Mutating a minibinder against an actinomycete acyl carrier protein

The target was an acyl carrier protein from Actinomycetes, and the starting design was a helical minibinder of 89 residues.

Target sequence: MPVESRDTVVKEVTRYIQDELLNGDRSAGLTTGTPLLGWGILNSIDTARLVGFIRERFGVRVPPGHIVEKHFKNIECIADLVVALSEAGARTEPARGET

Starting design: NPEDDKKSREFLNAAFDELEEILDAGLSDEELSEKVSDAAKRIQKFDYKNKKFREIAFRLTVTVLAYAPEDKQLVKDAIASLRKLANAD

Computed backbone of the complex, before any changes:
Amino acid sequence: MPVESRDTVVKEVTRYIQDELLNGDRSAGLTTGTPLLGWGILNSIDTARLVGFIRERFGVRVPPGHIVEKHFKNIECIADLVVALSEAGARTEPARGET
Amino acid sequence: NPEDDKKSREFLNAAFDELEEILDAGLSDEELSEKVSDAAKRIQKFDYKNKKFREIAFRLTVTVLAYAPEDKQLVKDAIASLRKLANAD
């Protein structure tokens, strides 16, 4: 999977939350700094949907140990997590078993 | 409050047991997803007075909903870790 830019991740996660989780409701005034957990925008069901979206769109599997407030408190933190996990996967050497 | 903590811990321990049984039941992916979803809703609705137990419940429900059909062992390992956390002083 290609490593997406942080700006692309921010844009795509924002769109998903706005359109799919908030159903287009802009009354919350969503910004990338909006406290998603603290304001109740992400409950556990919606967070699981978001984790699924991240896997489908970016090819990134969020480990269960990373499903914590530090990473999911706002869109900026989610994007940082996605980029960090994507870059960690990109640094893995290809397997040499075909030789 | 120790009484509330006891209730939360007992509820979560029962939830861990239920989820492990669901994962081991040999269910189709559809049946598994349905049972996990039903359990996750109950776990989410319980009134955890202590933030520690709310955070455990949150991580439990997100993990099972996100991964149960795909990677049962990952979910079982996560349950074991969260059980240890819930029962630590």

The binder lay with its third helix across the target. Its F58 rested on target L37, S44, T47 and I67, and V62, L65, A66 and Y67 continued the contact along the target helix carrying I45, A48 and V51. Binder Q44 and T61 hydrogen-bonded to target S44, while binder E70 and D71 formed salt bridges in the region of target R55 and R61. From the fourth helix, L74 and A78 covered target P64.

All structures and binding outcomes here were predicted by computation, and none was measured. Each trial mutated the best binder so far, called the parent, and was compared with it.

Trial 1. Q44→K/F58→N replaced a hydrogen-bond partner of target S44 and the ring lying on target L37, S44, T47 and I67. The variant was far inferior by the score. K44 only grazed target I45, and N58 offered a hydrogen bond to target S44 in place of all the ring's packing. Uncovering that largely nonpolar patch was probably costly, though the lysine may have shared the blame.

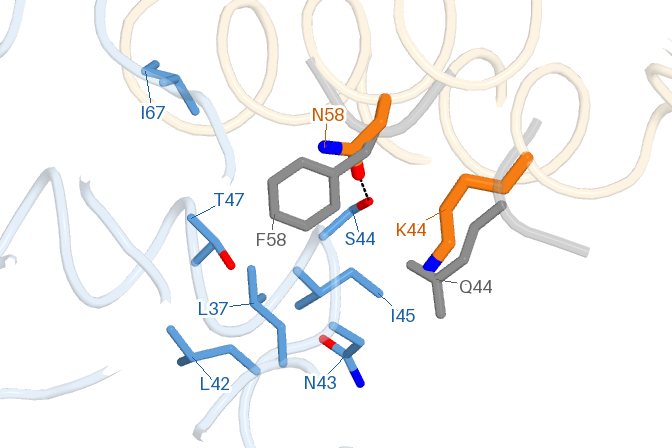
F58→N and Q44→K near target L37, S44, I45, T47 and I67, with old side chains in gray, new ones in orange and target residues in blue. Throughout, dashed lines are the polar contacts of just the one model drawn; the discussion ignores those that don't recur across predictions.

Trial 2. Q44→D changed only the glutamine bonded to target S44. The score judged it superior, and it became the parent. The shorter aspartate kept the hydrogen bond. Target S44 lies at the start of a helix, where exposed backbone NH groups tend to welcome a negative charge, which may explain the gain.

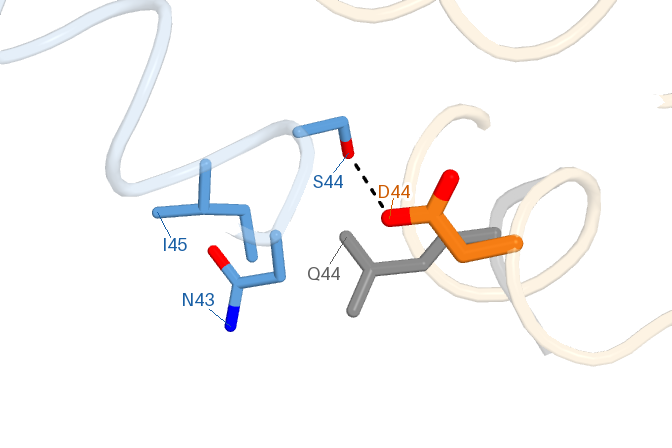
Q44→D beside target N43, S44 and I45.

Trial 3. R59→S/L65→F altered an arginine lying along target P64, G65 and I67 and a leucine on target I45 and A48. This pair was superior by the score and was carried forward. S59 hydrogen-bonded to the backbone of target I67, F65 added contact with target S44, and binder F58 reached target V68 and E69. A small polar residue may have let the helix settle against the target loop, but the two mutations were not separated.

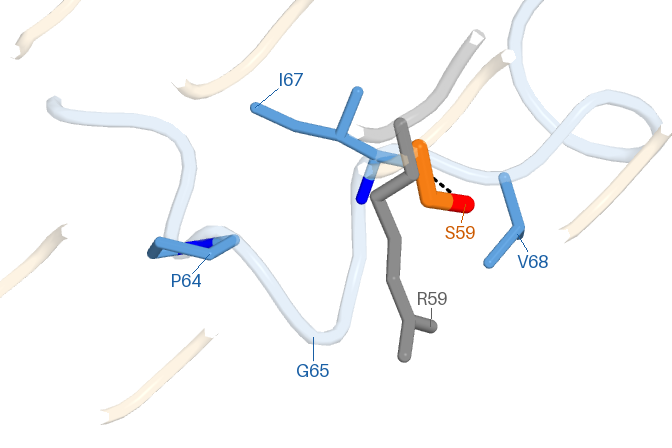
R59→S with target P64, G65, I67 and V68.

Trial 4. D44→R/T63→A/F65→L changed residues that touched, respectively, target S44, target P64, and target S44, I45 and A48. The result scored as far inferior. R44 made no hydrogen bond to target S44, L65 held only target I45, and binder F58 lost target V68 and E69, although A63 still met target P64. Leucine had served at 65 earlier, so the charge reversal at 44 was the likelier culprit.

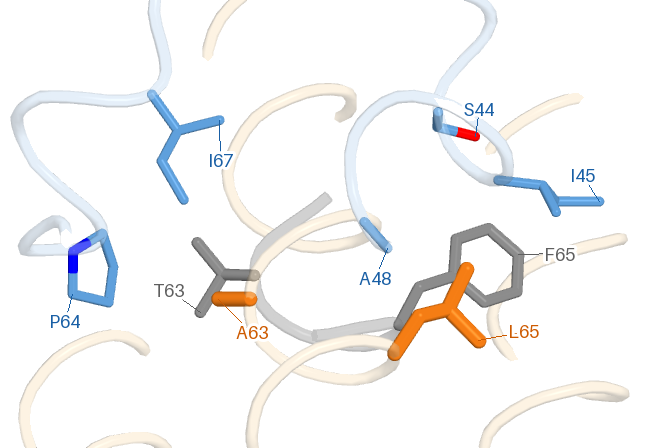
F65→L and T63→A with target S44, I45, A48, P64 and I67.

Trial 5. In V62→A/F65→M/E70→M, the valine had sat on target S44, T47, A48 and I67, the phenylalanine on target S44, I45 and A48, and the glutamate between target R55 and R61. The score was about level, and the parent stayed. A62 kept target S44 and T47, M65 kept target I45, and M70 lay against target R55 without salt bridges. New packing by binder F58 and Y67 may have offset these losses.

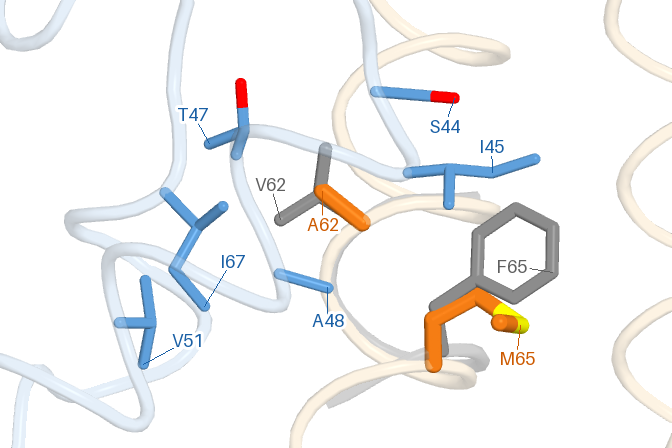
V62→A and F65→M with target S44, I45, T47, A48, V51 and I67.

Trial 6. T61→V/A66→N replaced a threonine hydrogen-bonded to target S44 and an alanine against target A48 and V51. By the score, the variant was inferior. V61 could only rest against target S44. N66 bonded to the backbone of target A48 and G52, while neighbouring binder F65 lost target S44. The new bonds apparently did not cover the losses, though neither mutation could be blamed alone.

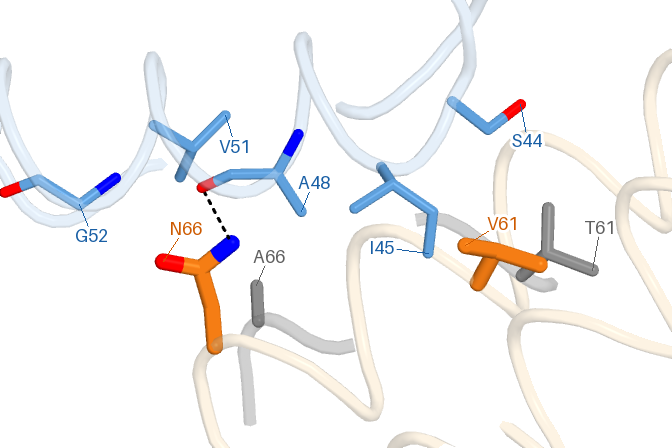
A66→N and T61→V with target S44, I45, A48, V51 and G52.

Trial 7. V62→Y/F65→W enlarged two residues facing target S44 and A48, the valine also touching target T47 and I67 and the phenylalanine target I45. The design proved far inferior by the score, and no reliable binding arrangement was predicted. Two bulky rings a helical turn apart probably could not fit against the target helix.

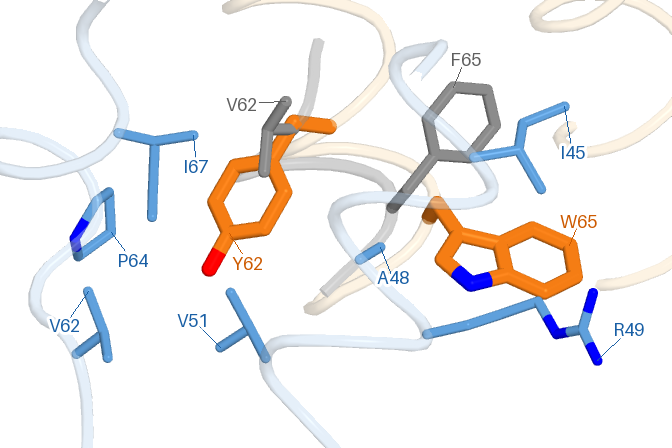
V62→Y and F65→W with target I45, A48, R49, V51, V62, P64 and I67.

Trial 8. K41→Y/V62→S/D71→Q changed a lysine without lasting target contact, the valine on target S44, T47, A48 and I67, and an aspartate paired with target R61. The score was essentially unchanged, so the parent was retained. Y41 reached target I45, S62 kept target S44 and T47, and Q71 only brushed target R61. A smaller residue at 62 again seemed tolerable, perhaps helped by the added tyrosine contact.

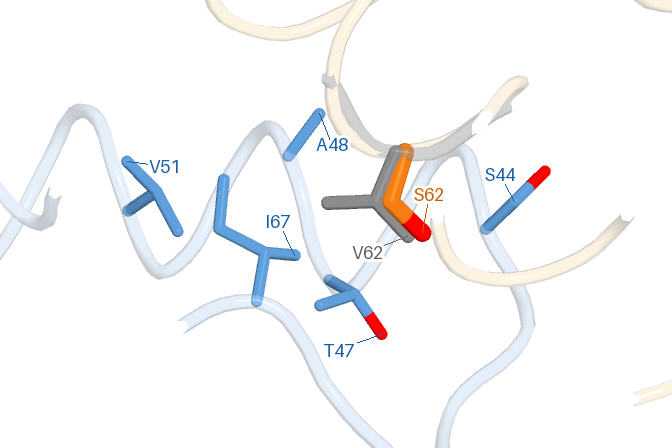
V62→S with target S44, T47, A48, V51 and I67.

Trial 9. E55→S/A66→N removed a glutamate lying against the like-charged target E69 and enlarged the alanine on target A48 and V51. The score placed this far below the parent. S55 scarcely reached target E69, and N66 bonded to the backbone of target A48. Binder T61 lost its hydrogen bond to target S44, and F65 lost its contact there. Any relief of charge repulsion was evidently too small to rescue the pair.

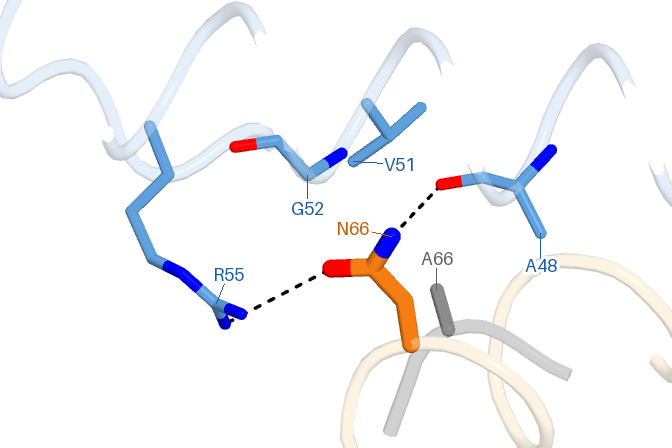
A66→N with target A48, V51, G52 and R55.

Trial 10. A66→N/L74→I combined the same mutation of the alanine on target A48 and V51 with a change to the leucine on target P64. It too was far inferior by the score. I74 still covered the proline, and N66 bonded to the backbone of target A48. As in trials 6 and 9, binder F65 came away from target S44, suggesting that N66 and the adjacent ring were hard to accommodate together.

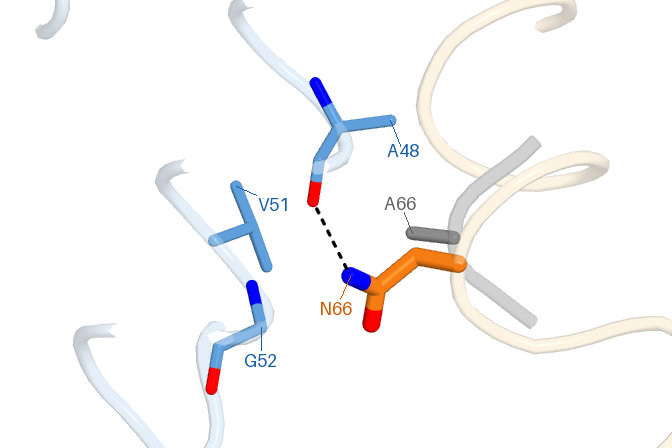
A66→N with target A48, V51 and G52.

Trial 11. F58→M/A66→V/L74→M replaced the ring on target L37, T47, I67, V68 and E69, the alanine on target A48 and V51, and the leucine on target P64. A far inferior score followed. V66 and M74 kept their predecessors' partners, but M58 lost target T47 and E69. A flexible chain probably filled this site less well than a flat ring, and the branched valine may also have crowded the target helix.

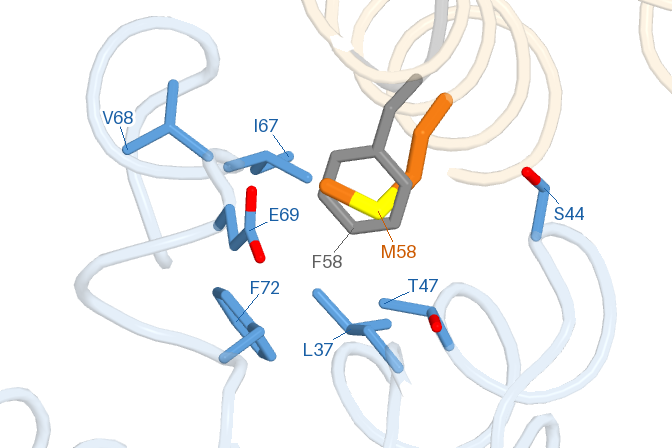
F58→M with target L37, S44, T47, I67, V68, E69 and F72.

Trial 12. D89→N neutralized the side chain of the binder's last residue, which had no persistent target contact. The score hardly moved, and the mutation was not kept. N89 likewise stayed clear of the target, so this charge seemed to matter little.

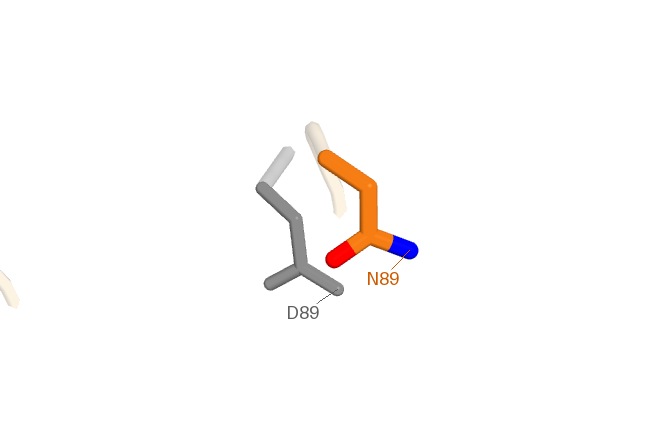
D89→N, with no target residue near enough to be drawn.

Trial 13. A66→M lengthened the side chain facing target A48 and V51. On its own, this mutation was inferior by the score. M66 kept both contacts and added target G52, so no missing contact explained the decline. The space beside the target helix may have been too shallow for a long nonpolar chain.

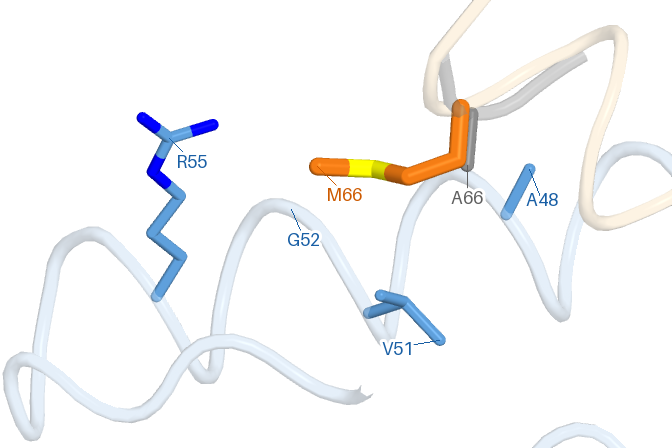
A66→M with target A48, V51, G52 and R55.

Trial 14. Y67→F removed the hydroxyl from a tyrosine that touched target V51 and hydrogen-bonded to the backbone of target V62. The variant and parent were about equal by the score, and the tyrosine stayed. F67 lay on target P64 instead, suggesting that ring packing could stand in for the hydrogen bond.

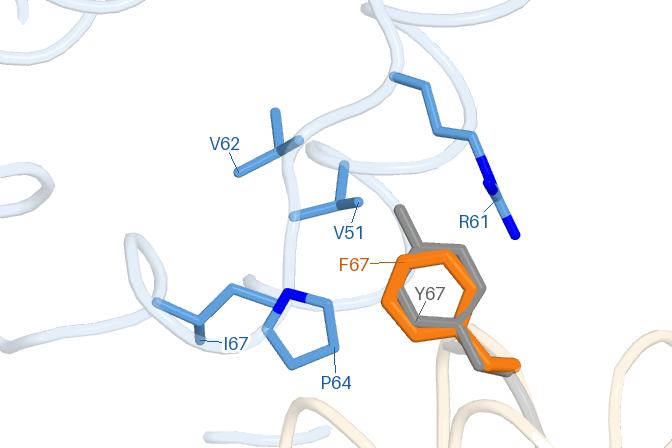
Y67→F with target V51, R61, V62, P64 and I67.

Trial 15. D44→K/V62→T changed the aspartate bonded to target S44 and the valine on target S44, T47, A48 and I67. The pair came out inferior by the score. T62 preserved the valine's contacts and added a hydrogen bond to target S44, whereas K44 merely skimmed target N43 and S44. As in trials 1 and 4, a long positive residue at 44 was a likely cause.

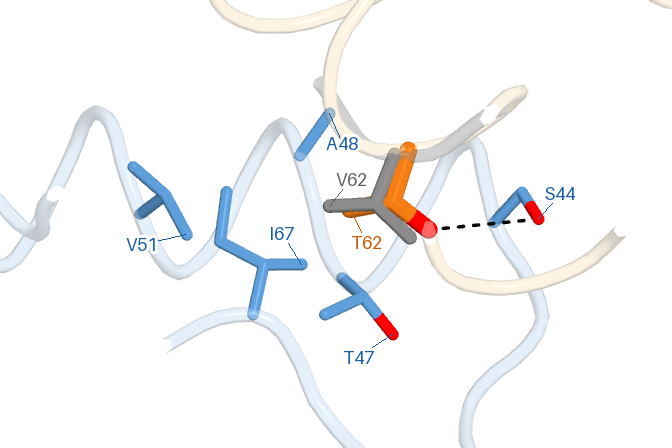
V62→T with target S44, T47, A48, V51 and I67.

Trial 16. V62→I/E70→D enlarged the valine on target S44, T47, A48 and I67 and shortened the glutamate bridging target R55 and R61. The score rated the variant inferior. I62 kept the same partners, but binder F58 lost target T47, and D70 made neither salt bridge. Since trial 5 had lost those bridges without a net penalty, crowding by isoleucine may have contributed.

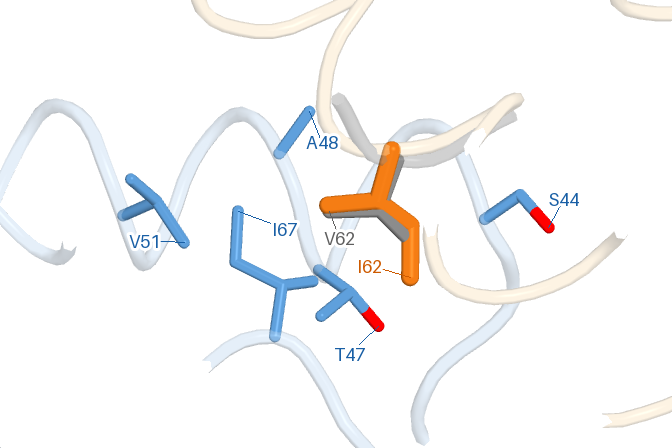
V62→I with target S44, T47, A48, V51 and I67.

Trial 17. R54→D/F58→V replaced an arginine just within reach of target E69 and the ring on target L37, T47, I67, V68 and E69. The outcome was far inferior by the score, with no dependable model of the complex. Valine was probably too small for the ring's site, and the aspartate could have repelled target E69.

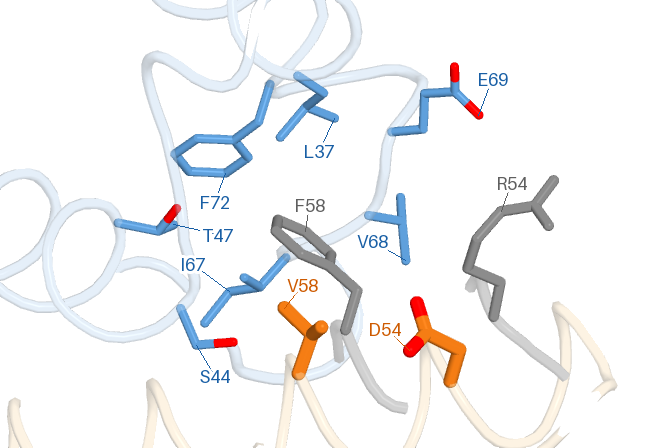
F58→V and R54→D with target L37, S44, T47, I67, V68, E69 and F72.

Trial 18. F65→L/A66→N/S81→K changed the ring on target S44, I45 and A48, the alanine on target A48 and V51, and a serine with no regular target contact. The combination was superior by the score and became the parent. L65 lay on target I45 and A48, N66 bonded to the backbone of target A48 and G52, and K81 made no steady contact. Binder F58 gained target S44 and F72, and D44 gained target I45, although T61 lost its hydrogen bond. The smaller leucine may have given N66 room that F65 had denied it, but no mutation was isolated.

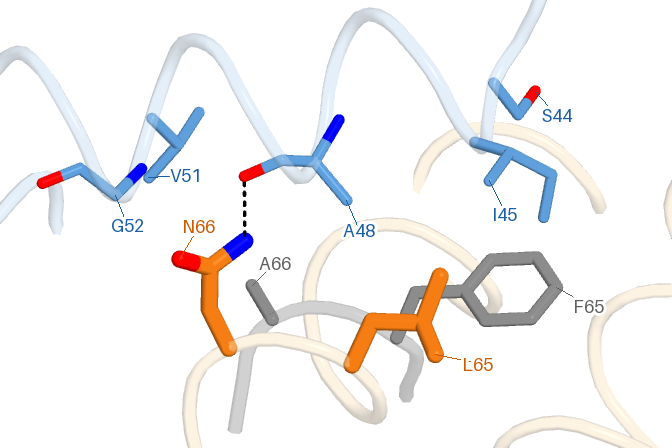
A66→N and F65→L with target S44, I45, A48, V51 and G52.

Trial 19. S59→R/N66→A restored two starting residues, replacing the serine bonded to the backbone of target I67 and the asparagine bonded to that of target A48 and G52. The reversion was inferior by the score. R59 and A66 packed on the target without those bonds. Binder R54 lost a salt bridge to target E69 and F58 lost target F72, while T61 regained its bond to target S44. This supported S59 and N66 as a pair, probably through their backbone hydrogen bonds.

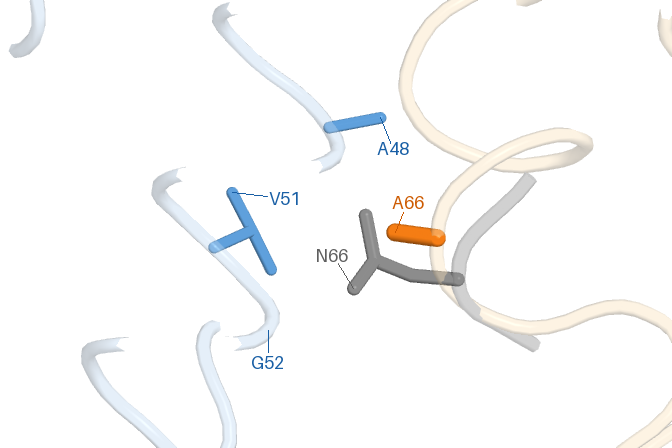
N66→A with target A48, V51 and G52.

The best design was that of trial 18, carrying Q44→D/R59→S/A66→N/S81→K, with position 65 back at its original leucine. It was far superior to the starting design by the score, and its interface was predicted with confidence.

Final design: NPEDDKKSREFLNAAFDELEEILDAGLSDEELSEKVSDAAKRIDKFDYKNKKFREIAFSLTVTVLNYAPEDKQLVKDAIAKLRKLANAD

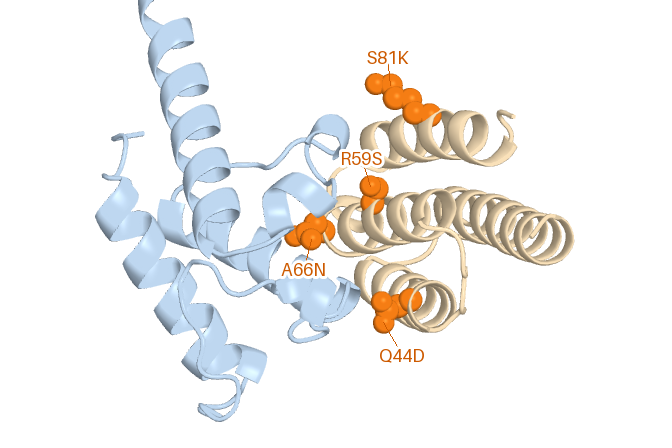
The whole final complex, with the target in pale blue, the binder in pale orange and side chains that differ from the start as orange spheres.

For this target, the predictions favored an interface built around binder F58, whose ring finally touched target L37, S44, T47, I67, V68, E69 and F72. Every variant that replaced it was far inferior, though each carried other mutations. Beside it they favored a compact residue at 62, with valine retained, and leucine at 65 over target I45 and A48. Around this core they favored short polar side chains that could reach the target backbone: aspartate at binder 44 for target S44, serine at 59 for target I67, and asparagine at 66 for target A48 and G52. That asparagine belonged to a superior design only alongside L65 and K81.

The edges appeared more forgiving. Either tyrosine or phenylalanine served at binder 67, and the salt bridges to target R55 and R61 could be traded away in some combinations. The predictions argued against lysine or arginine at binder 44, large rings at both 62 and 65, methionine at 66, and asparagine at 66 next to phenylalanine at 65.